A surface that mixes oily and charged side chains poses a double problem: a binder has to cover the nonpolar patches while leaving each nearby charge either a partner or access to water. The largely helical site on the cell division protein ZapA, from a Rhodospirillales bacterium, was such a surface. All structures and outcomes here were computed, and none was tested at the bench.

Target sequence: MAQVTVTINDRDYEIACDDGQENHLIKLSQFVDKRLRELTDVIGQVGDARLLVMASLLLADELSEVYTELDSAQNQQPTSSKSTSNFGLNSDDLDLFTSRIEKIVENLQQSKRKFS

Starting binder sequence: SIKEAFIEVFFIINEAFPDPDDDAMVRTFMQLIEEDDENEHAVKVFLKMMIKRRLKRMEKSDSPAMQRLIRAVKRFLEVIEELDQ

Backbone model:
């Protein structure tokens, strides 16, 4: 087991890793740090935790695009467990969630009419 | 109340389809917004993105009940888009 120190947003973090993973973690930390600096340039300093959450959002969005492009190029689904009724919910439970969302939409539409 | 609507819709979806990969990010983000009310734009951007990600996963299902839920979420996003413009 090895330990590396990475610097993100001018803070040092010691991370435990398997032997041989040190360079990989350093490259990842540099990538994250670059994203954080790009955010700071746009929105200013908002605190380390907020910056990390927003950088995580950007990385998740990029990853989602990569998965979409990969799925389209290969024309296959990695798993069959996504978005099915096999999540332990029956259709009655799904319909309850649908009704709750429909009520929220109706409330928003009432607010839209008041503002337009 | 657009912020509140995003939060409410996302938690409804999260109750229906818990996703451990997303849950850690959401919990961290919710802790951050509890400390600062001035993050309204960041909250809307974050939750809109998370809802769209969940919608993409939901669209792969053929279940009639799921399709009804998908339509409600899509309608929510359409109404919000009109309000944000």
């Amino acid at each position: 087991m090895a330990q590396v120190t990475v610097t993100i947003n001018d803070r040092d973090y010691e991370i435990a890793c398997d032997d041989g993973q040190e360079n990989h973690l350093i490259k990842l930390s540099q990538f994250v740090d670059k994203r954080l600096r790009e955010l700071t340039d746009v929105i200013g300093q908002v605190g380390d935790a907020r910056l990390l959450v927003m950088a995580s959002l950007l990385l998740a969005d990029e990853l989602s695009e990569v998965y979409t492009e990969l799925d389209s190029a290969q024309n296959q689904q990695p798993t069959s467990s996504k978005s099915t009724s096999n999540f332990g919910l029956n259709s009655d439970d799904l319909d309850l969630f649908t009704s709750r969302i429909e009520k929220i939409v109706e409330n928003l539409q009432q607010s839209k009419r008041k503002f337009s | 109340s657009i912020k509140e609507a995003f939060i409410e819709v996302f938690f409804i979806i999260n109750e229906a389809f818990p996703d451990p990969d997303d849950d850690a990010m959401v919990r961290t983000f919710m802790q951050l917004i509890e400390e600062d009310d001035e993050n309204e734009h960041a909250v809307k951007v974050f939750l809109k993105m998370m809802i769209k990600r969940r919608l993409k996963r939901m669209e792969k299902s053929d279940s009639p009940a799921m399709q009804r839920l998908i339509r409600a979420v899509k309608r929510f996003l359409e109404v919000i888009e009109e309000l944000d413009q």

The binder was an 85-residue minibinder. Its first and fourth helices lay along the target's nonpolar stretch from L94 to L108, while its middle helices reached target V53 and L57. Each variant was built on, and compared with, the baseline, meaning the best design up to that point. Every swap was made in the binder, and residues belong to the binder unless marked as the target's.

## Variant 1: V9→I + A65→W

V9, in helix 1, rested on target I104, and A65, in helix 4, on target S91 and L94. Predicted binding verdict for the pair: worsened. The complex could not be placed reliably, so there were no new contacts to read. Tryptophan may have been too bulky for an alanine's space, but the isoleucine could also have contributed. The starting design remained the baseline.

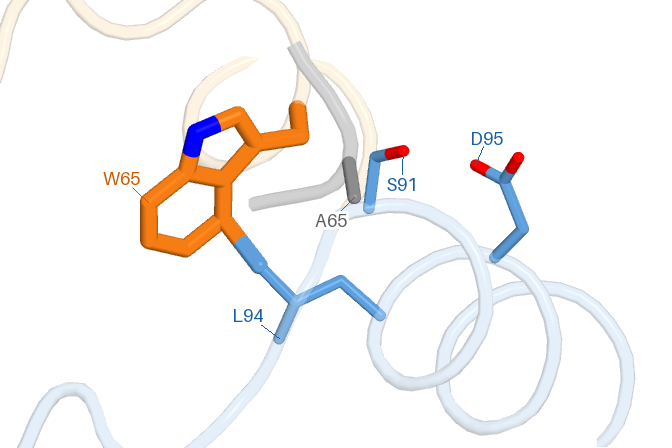
A65→W beside target S91, L94 and D95, with the old side chain in gray, the new one in orange and target residues in blue. Here and below, any dashes link polar atoms that lie close in one sampled model; the discussion ignores those that don't recur across predictions.

## Variant 2: R68→H

R68, in helix 4, formed a salt bridge with target D95. Under this variant, interaction with the target was predicted to be essentially unaffected. The shorter, mostly neutral histidine only grazed target D95 and T98, and R75 lost its contact with target V105. The bridge was probably worth little, as is common for ion pairs exposed to water. The swap was not kept.

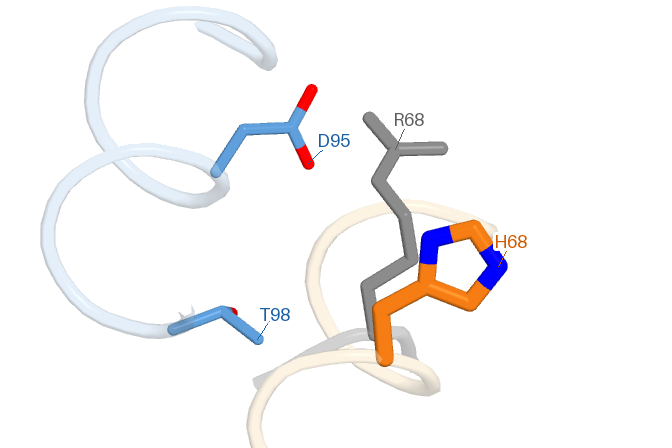
R68→H near target D95 and T98, with the old binder overlaid on the new pose.

## Variant 3: D21→I

D21 sat in the loop before helix 2 and had no lasting contact with the target. The change to isoleucine seemed to help modelled binding. I21 settled against target A60, adding nonpolar contact. The swap also removed a negative charge from the neighbourhood of target D61, which may have mattered as much as the new packing. This became the baseline.

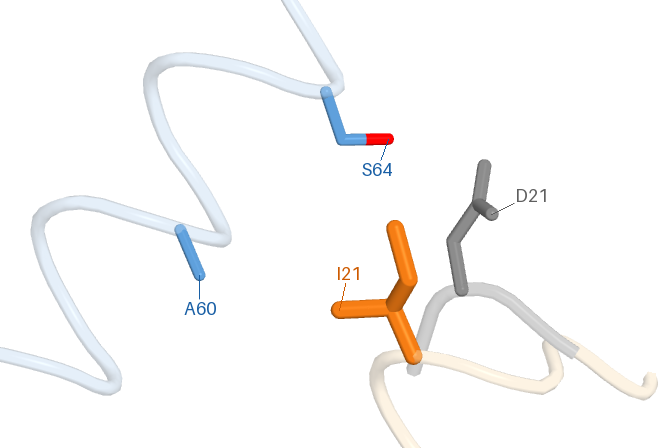
D21→I with target A60 and S64.

## Variant 4: N39→H

N39, in the loop between helices 2 and 3, had no regular partner on the target. With histidine there, the design was predicted to bind far better. H39 lay against target V46, and new contacts spread well beyond it: P18 met target F87, M25 met target S56, and F29 met target V53. D22 no longer sat close to the like-charged target D61, although F17 let go of target L94. The ring plausibly anchored the loop and helped seat this whole side of the binder. H39 joined I21 in the baseline.

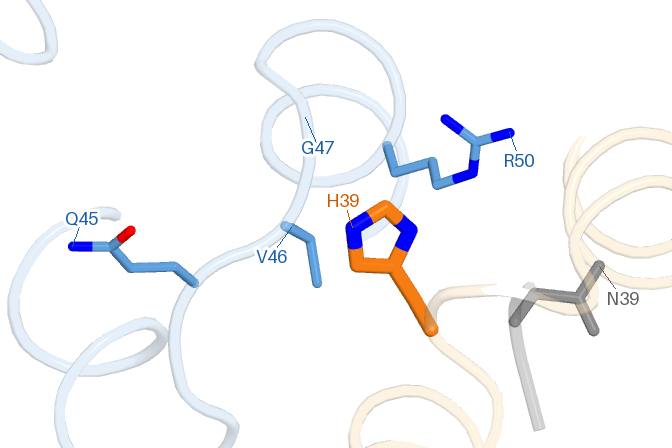
N39→H with target Q45, V46, G47 and R50, the old binder overlaid on the new pose.

## Variant 5: V45→K + V79→T

V45, in helix 3, touched target V42 and I43, while V79, in helix 4, touched target V105, L108 and Q109. Predicted binding verdict for these swaps: steady. K45 still reached target I43, presumably through its hydrocarbon stem, and T79 only brushed the valine's former partners. V43 picked up target M54. Both positions appeared to tolerate some polarity, at least together, and neither swap was retained.

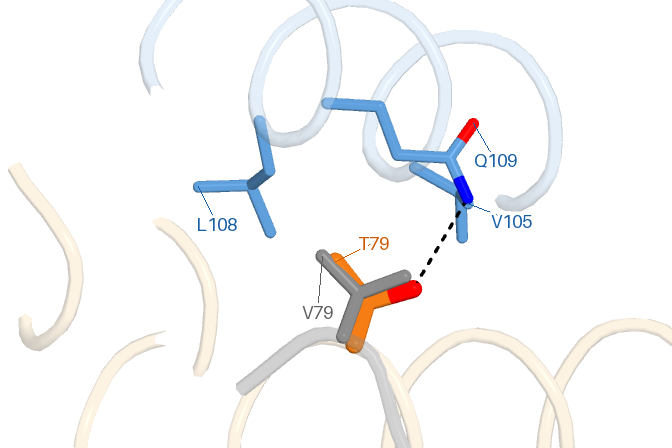
V79→T with target V105, L108 and Q109.

## Variant 6: A5→P + R27→E

A5, early in helix 1, rested against target L108. R27, in helix 2, held no persistent contact with the target. Under this variant, the interaction was predicted to be favoured. P5 kept the contact with target L108, E27 remained unengaged, and V43 gained target M54, as it had in variant 5 without benefit. The contacts therefore did not explain the gain. Proline can be accommodated near the start of a helix and may have stiffened it, but neither swap was tested alone. Both entered the baseline.

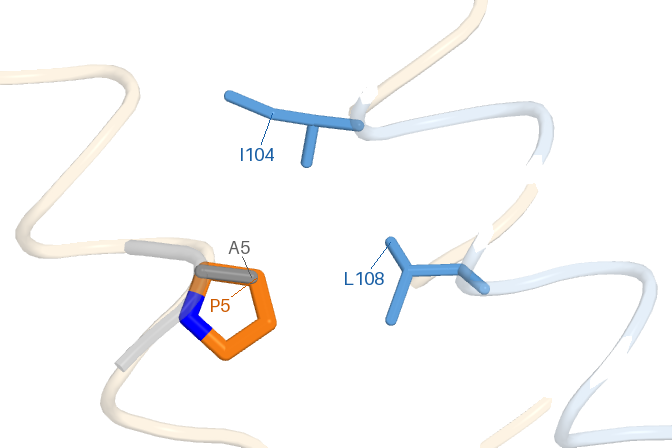
A5→P with target I104 and L108.

## Variant 7: D36→F + R57→A

D36, in the loop after helix 2, lay against target R50 and formed a salt bridge with it. R57, in helix 3, bridged to target D61 and touched target E65. The double change seemed to hurt predicted binding. F36 still leaned on target R50 but could not pair with its charge, and A57 hardly reached target E65 and F87. K60 found target E69, while I21 lost target L57. Giving up charge pairing was the likely cost, though it could not be divided between the swaps. Both were dropped.

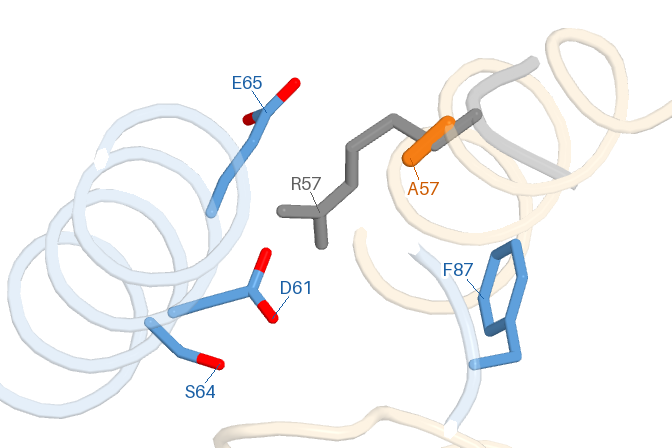
R57→A with target D61, S64, E65 and F87.

## Variant 8: H41→E

H41, near the start of helix 3, made no sustained contact with the target. The glutamate version was expected to bind about as well as the baseline. E41 stayed clear of the target too, so its charge probably had little to attract or repel. The baseline was unchanged.

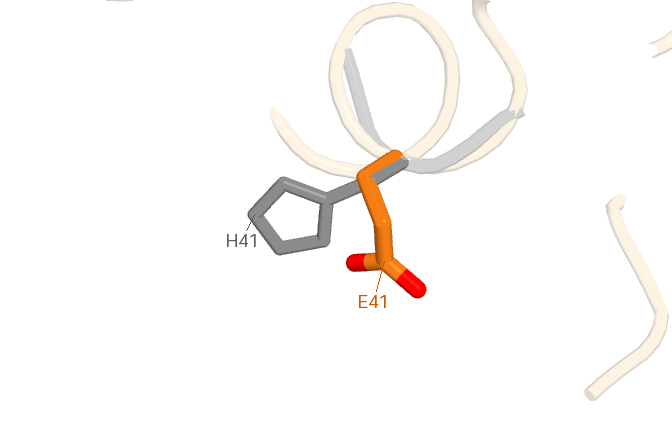
H41→E, with no target residue near enough to be drawn.

## Variant 9: F6→Y

F6, in helix 1, was not engaged with the target. Predicted binding verdict for the added hydroxyl: steady. Y6 remained out of contact, but other residues shifted. F10 gained target L57 and F17 regained target L94, while P18 left target F87 and I21 left target L57. D19 traded its backbone hydrogen bond with target S64 for another hydrogen bond to the same serine. These loop contacts could apparently rearrange at little net cost. F6 stayed.

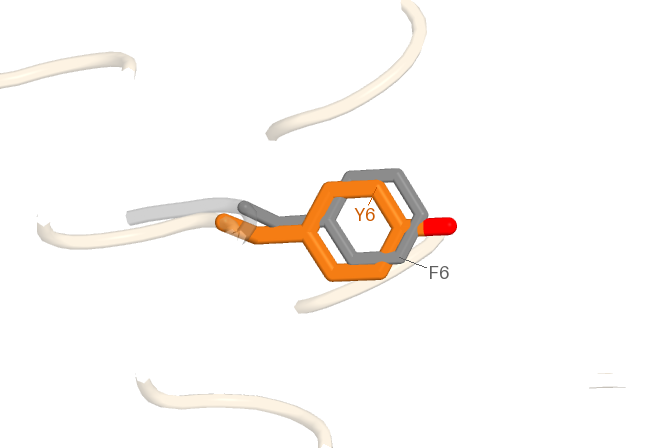
F6→Y, with no target residue within drawing range.

## Variant 10: M25→E + L69→V

M25, in helix 2, covered target S56, L57 and A60. L69, in helix 4, lay on target F97 and T98, with a backbone hydrogen bond to the latter. Under this variant, the interaction was predicted to be disfavoured. E25 disengaged, and V69 kept the hydrogen bond but touched target L94 in place of its former partners. D19 came close to the like-charged target D61. A carboxylate suits a mostly nonpolar patch poorly, and valine has less reach than leucine, so either swap could have been responsible. Neither was kept.

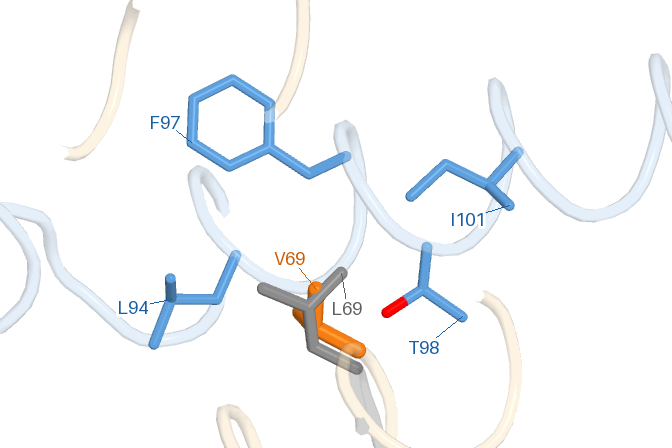
L69→V with target L94, F97, T98 and I101.

## Variant 11: V45→H + R57→Y

In this baseline V45 touched target I43, and R57 paired with target D61 while lying against target E65. The two changes seemed to hurt computed binding. H45 contacted target V42 and I43, Y57 moved onto target T68 and F87, and K60 bridged to target E69. The new packing probably failed to repay the arginine's lost salt bridge, although the histidine could not be ruled out. The baseline stood.

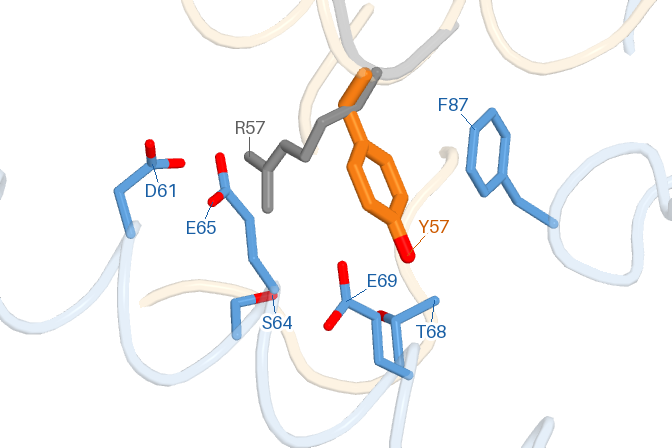
R57→Y with target D61, S64, E65, T68, E69 and F87.

## Variant 12: V26→L

V26, in helix 2, made only glancing contact with target L57. With leucine, predicted binding came out about the same. L26 skimmed that residue just as lightly, suggesting that the extra carbon added little buried surface. The swap was set aside.

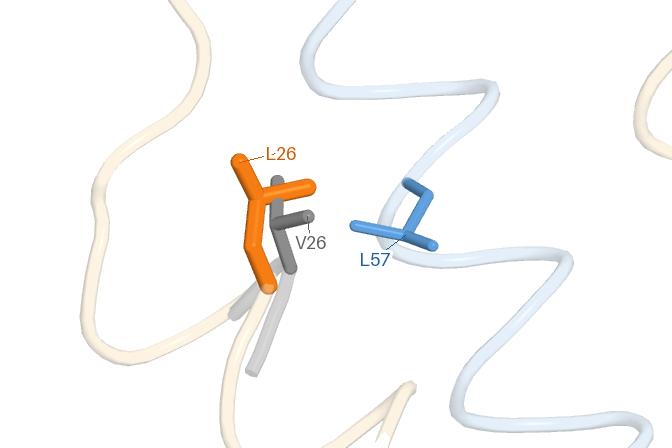
V26→L beside target L57.

## Variant 13: D36→Y

This time D36, the salt-bridge partner of target R50, was changed alone. Predicted binding verdict: much worsened. Y36 lost target R50 altogether and only brushed target V46. New contacts from F17 to target L89 and L94, and from L32 to target M54, did not compensate. The P18, D19 and I21 contacts lost in variant 9 went again, but had cost little there, which pointed to the missing aspartate. The milder decline in variant 7 may have reflected phenylalanine staying against the arginine. D36 was retained.

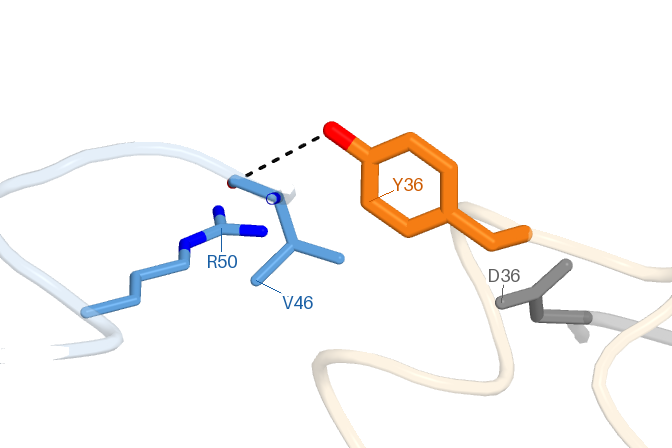
D36→Y with target V46 and R50.

## Variant 14: F17→Y

F17, in the loop after helix 1, rested on target F87. Under this variant, the interaction was expected to be largely unaffected. Y17 held no lasting contact, and P18 also left target F87. Meanwhile I21 exchanged target L57 for target L63, and T28 reached target V53. The aromatic contact seemed replaceable, perhaps because these gains offset it. The baseline kept F17.

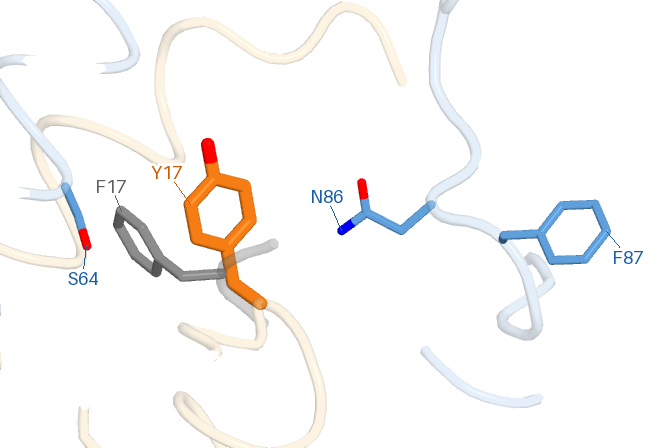
F17→Y with target S64, N86 and F87.

## Variant 15: M49→A + R57→Y

M49, in helix 3, lightly touched target L39, V42 and L58, and R57 held its bridge to target D61 and its contact with target E65. Together the changes seemed to hurt predicted binding badly. A49 fell out of contact, Y57 touched target E65 without a salt bridge, and V43 lost target M54. The decline was steeper than with the same tyrosine in variant 11, so methionine may have supported the helix more than its faint contacts implied. The accompanying swaps differed, however, leaving that uncertain. Both swaps were discarded.

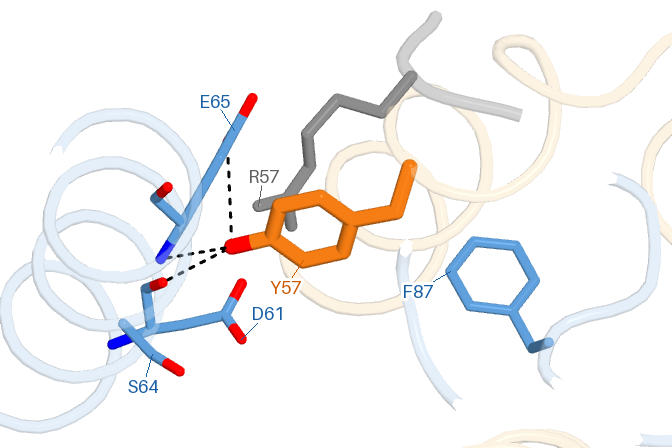
R57→Y with target D61, S64, E65 and F87.

## Variant 16: D36→K + R53→Y

D36 paired with target R50. R53, in helix 3, lay on target L58 and formed salt bridges with target D61 and E65. This combination was predicted to bind far worse. Neither K36 nor Y53 kept a stable contact. Lysine put a positive charge where target R50 had met a negative one, and tyrosine left the target's acids without their arginine partner. Either could account for the loss, and neither was carried forward.

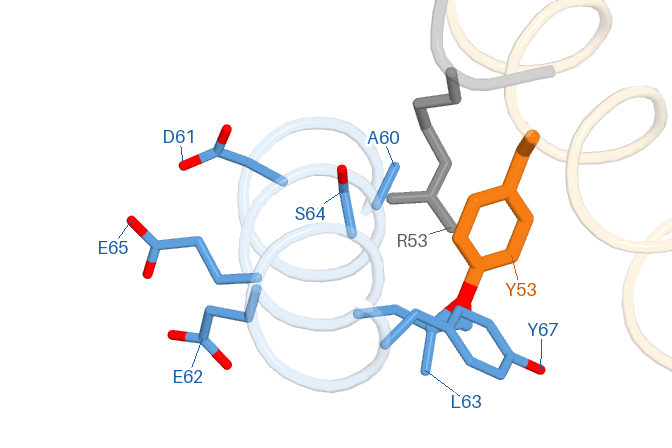
R53→Y with target residues A60 to E65 and Y67.

## Variant 17: R53→M

Here R53 was swapped alone, from its seat on target L58 and its bridges to target D61 and E65. Predicted binding verdict: sharply worsened. M53 still touched target L58, along with target D61 and E62. F46 gained target L58 and K60 bridged to target E65 and E69, without rescuing the design. Because methionine preserved the packing but not the charge, the arginine's charged tip was probably what mattered. R53 stayed.

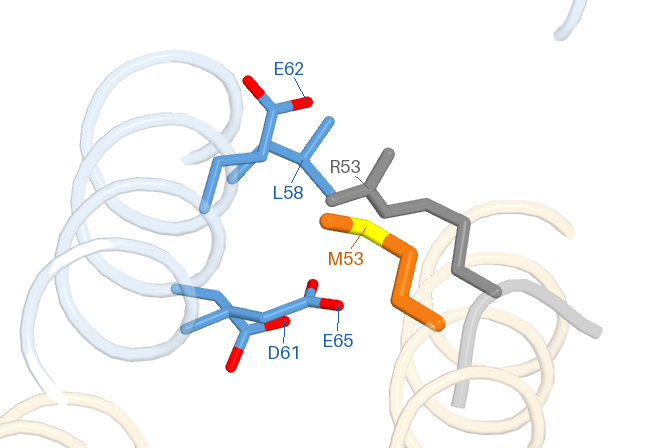
R53→M with target L58, D61, E62 and E65.

## Variant 18: I21→H

I21 by now lay against target L57, A60 and D61. Under this variant, the interaction was predicted to be about unchanged. H21 shifted to target L63 and Y67 and hydrogen-bonded to target S64. D22 gained target L57, but D19 approached the like-charged target D61, V43 lost target M54 and I80 lost target L108. Since histidine served about as well as isoleucine, the position probably favoured an uncharged side chain able to pack, rather than one exact shape. I21 was kept.

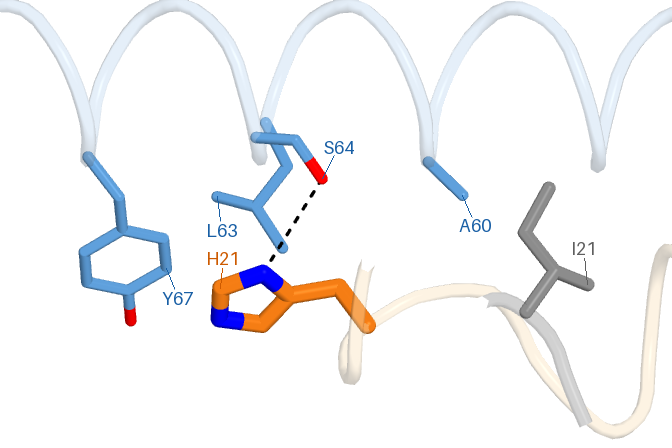
I21→H with target A60, L63, S64 and Y67, the old binder overlaid on the new pose.

## What the target favoured

The best design overall was variant 6, carrying A5→P + D21→I + R27→E + N39→H. It was predicted to bind far better than the start, with a confidently modelled interface.

Final binder sequence: SIKEPFIEVFFIINEAFPDPIDDAMVETFMQLIEEDDEHEHAVKVFLKMMIKRRLKRMEKSDSPAMQRLIRAVKRFLEVIEELDQ

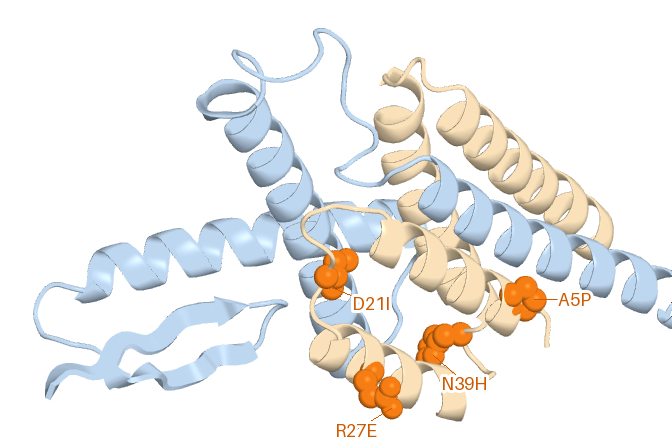
The whole final complex, with the target in pale blue, the binder in pale orange and the side chains that differ from the start as orange spheres.

The predictions favoured nonpolar cover on both of the target's oily regions. I12, A16, L69, A72, F76, I80 and L83 covered the stretch from target F97 to L108, while M25, F29, L32, F46 and M50 covered the patch around target V53, M54, L57 and L58. Most were never varied, so their roles rested on contacts alone. The clearest gains came from loops: histidine at 39 against target V46, and an uncharged residue at 21 near target A60 and S64. P5 and E27 helped as a pair, for unclear reasons.

Among the charges, the predictions most strongly favoured aspartate at 36 opposite target R50 and arginine at 53 opposite target D61 and E65. Arginine at 57 also looked worth keeping, though it was never changed alone, whereas the bridge from R68 appeared dispensable. They argued against trading the pairings at 36 and 53 for aromatic or nonpolar contact. More tentatively, since the evidence came from paired swaps, they argued against bulk at 65, an acid at 25, and smaller side chains at 49 and 69.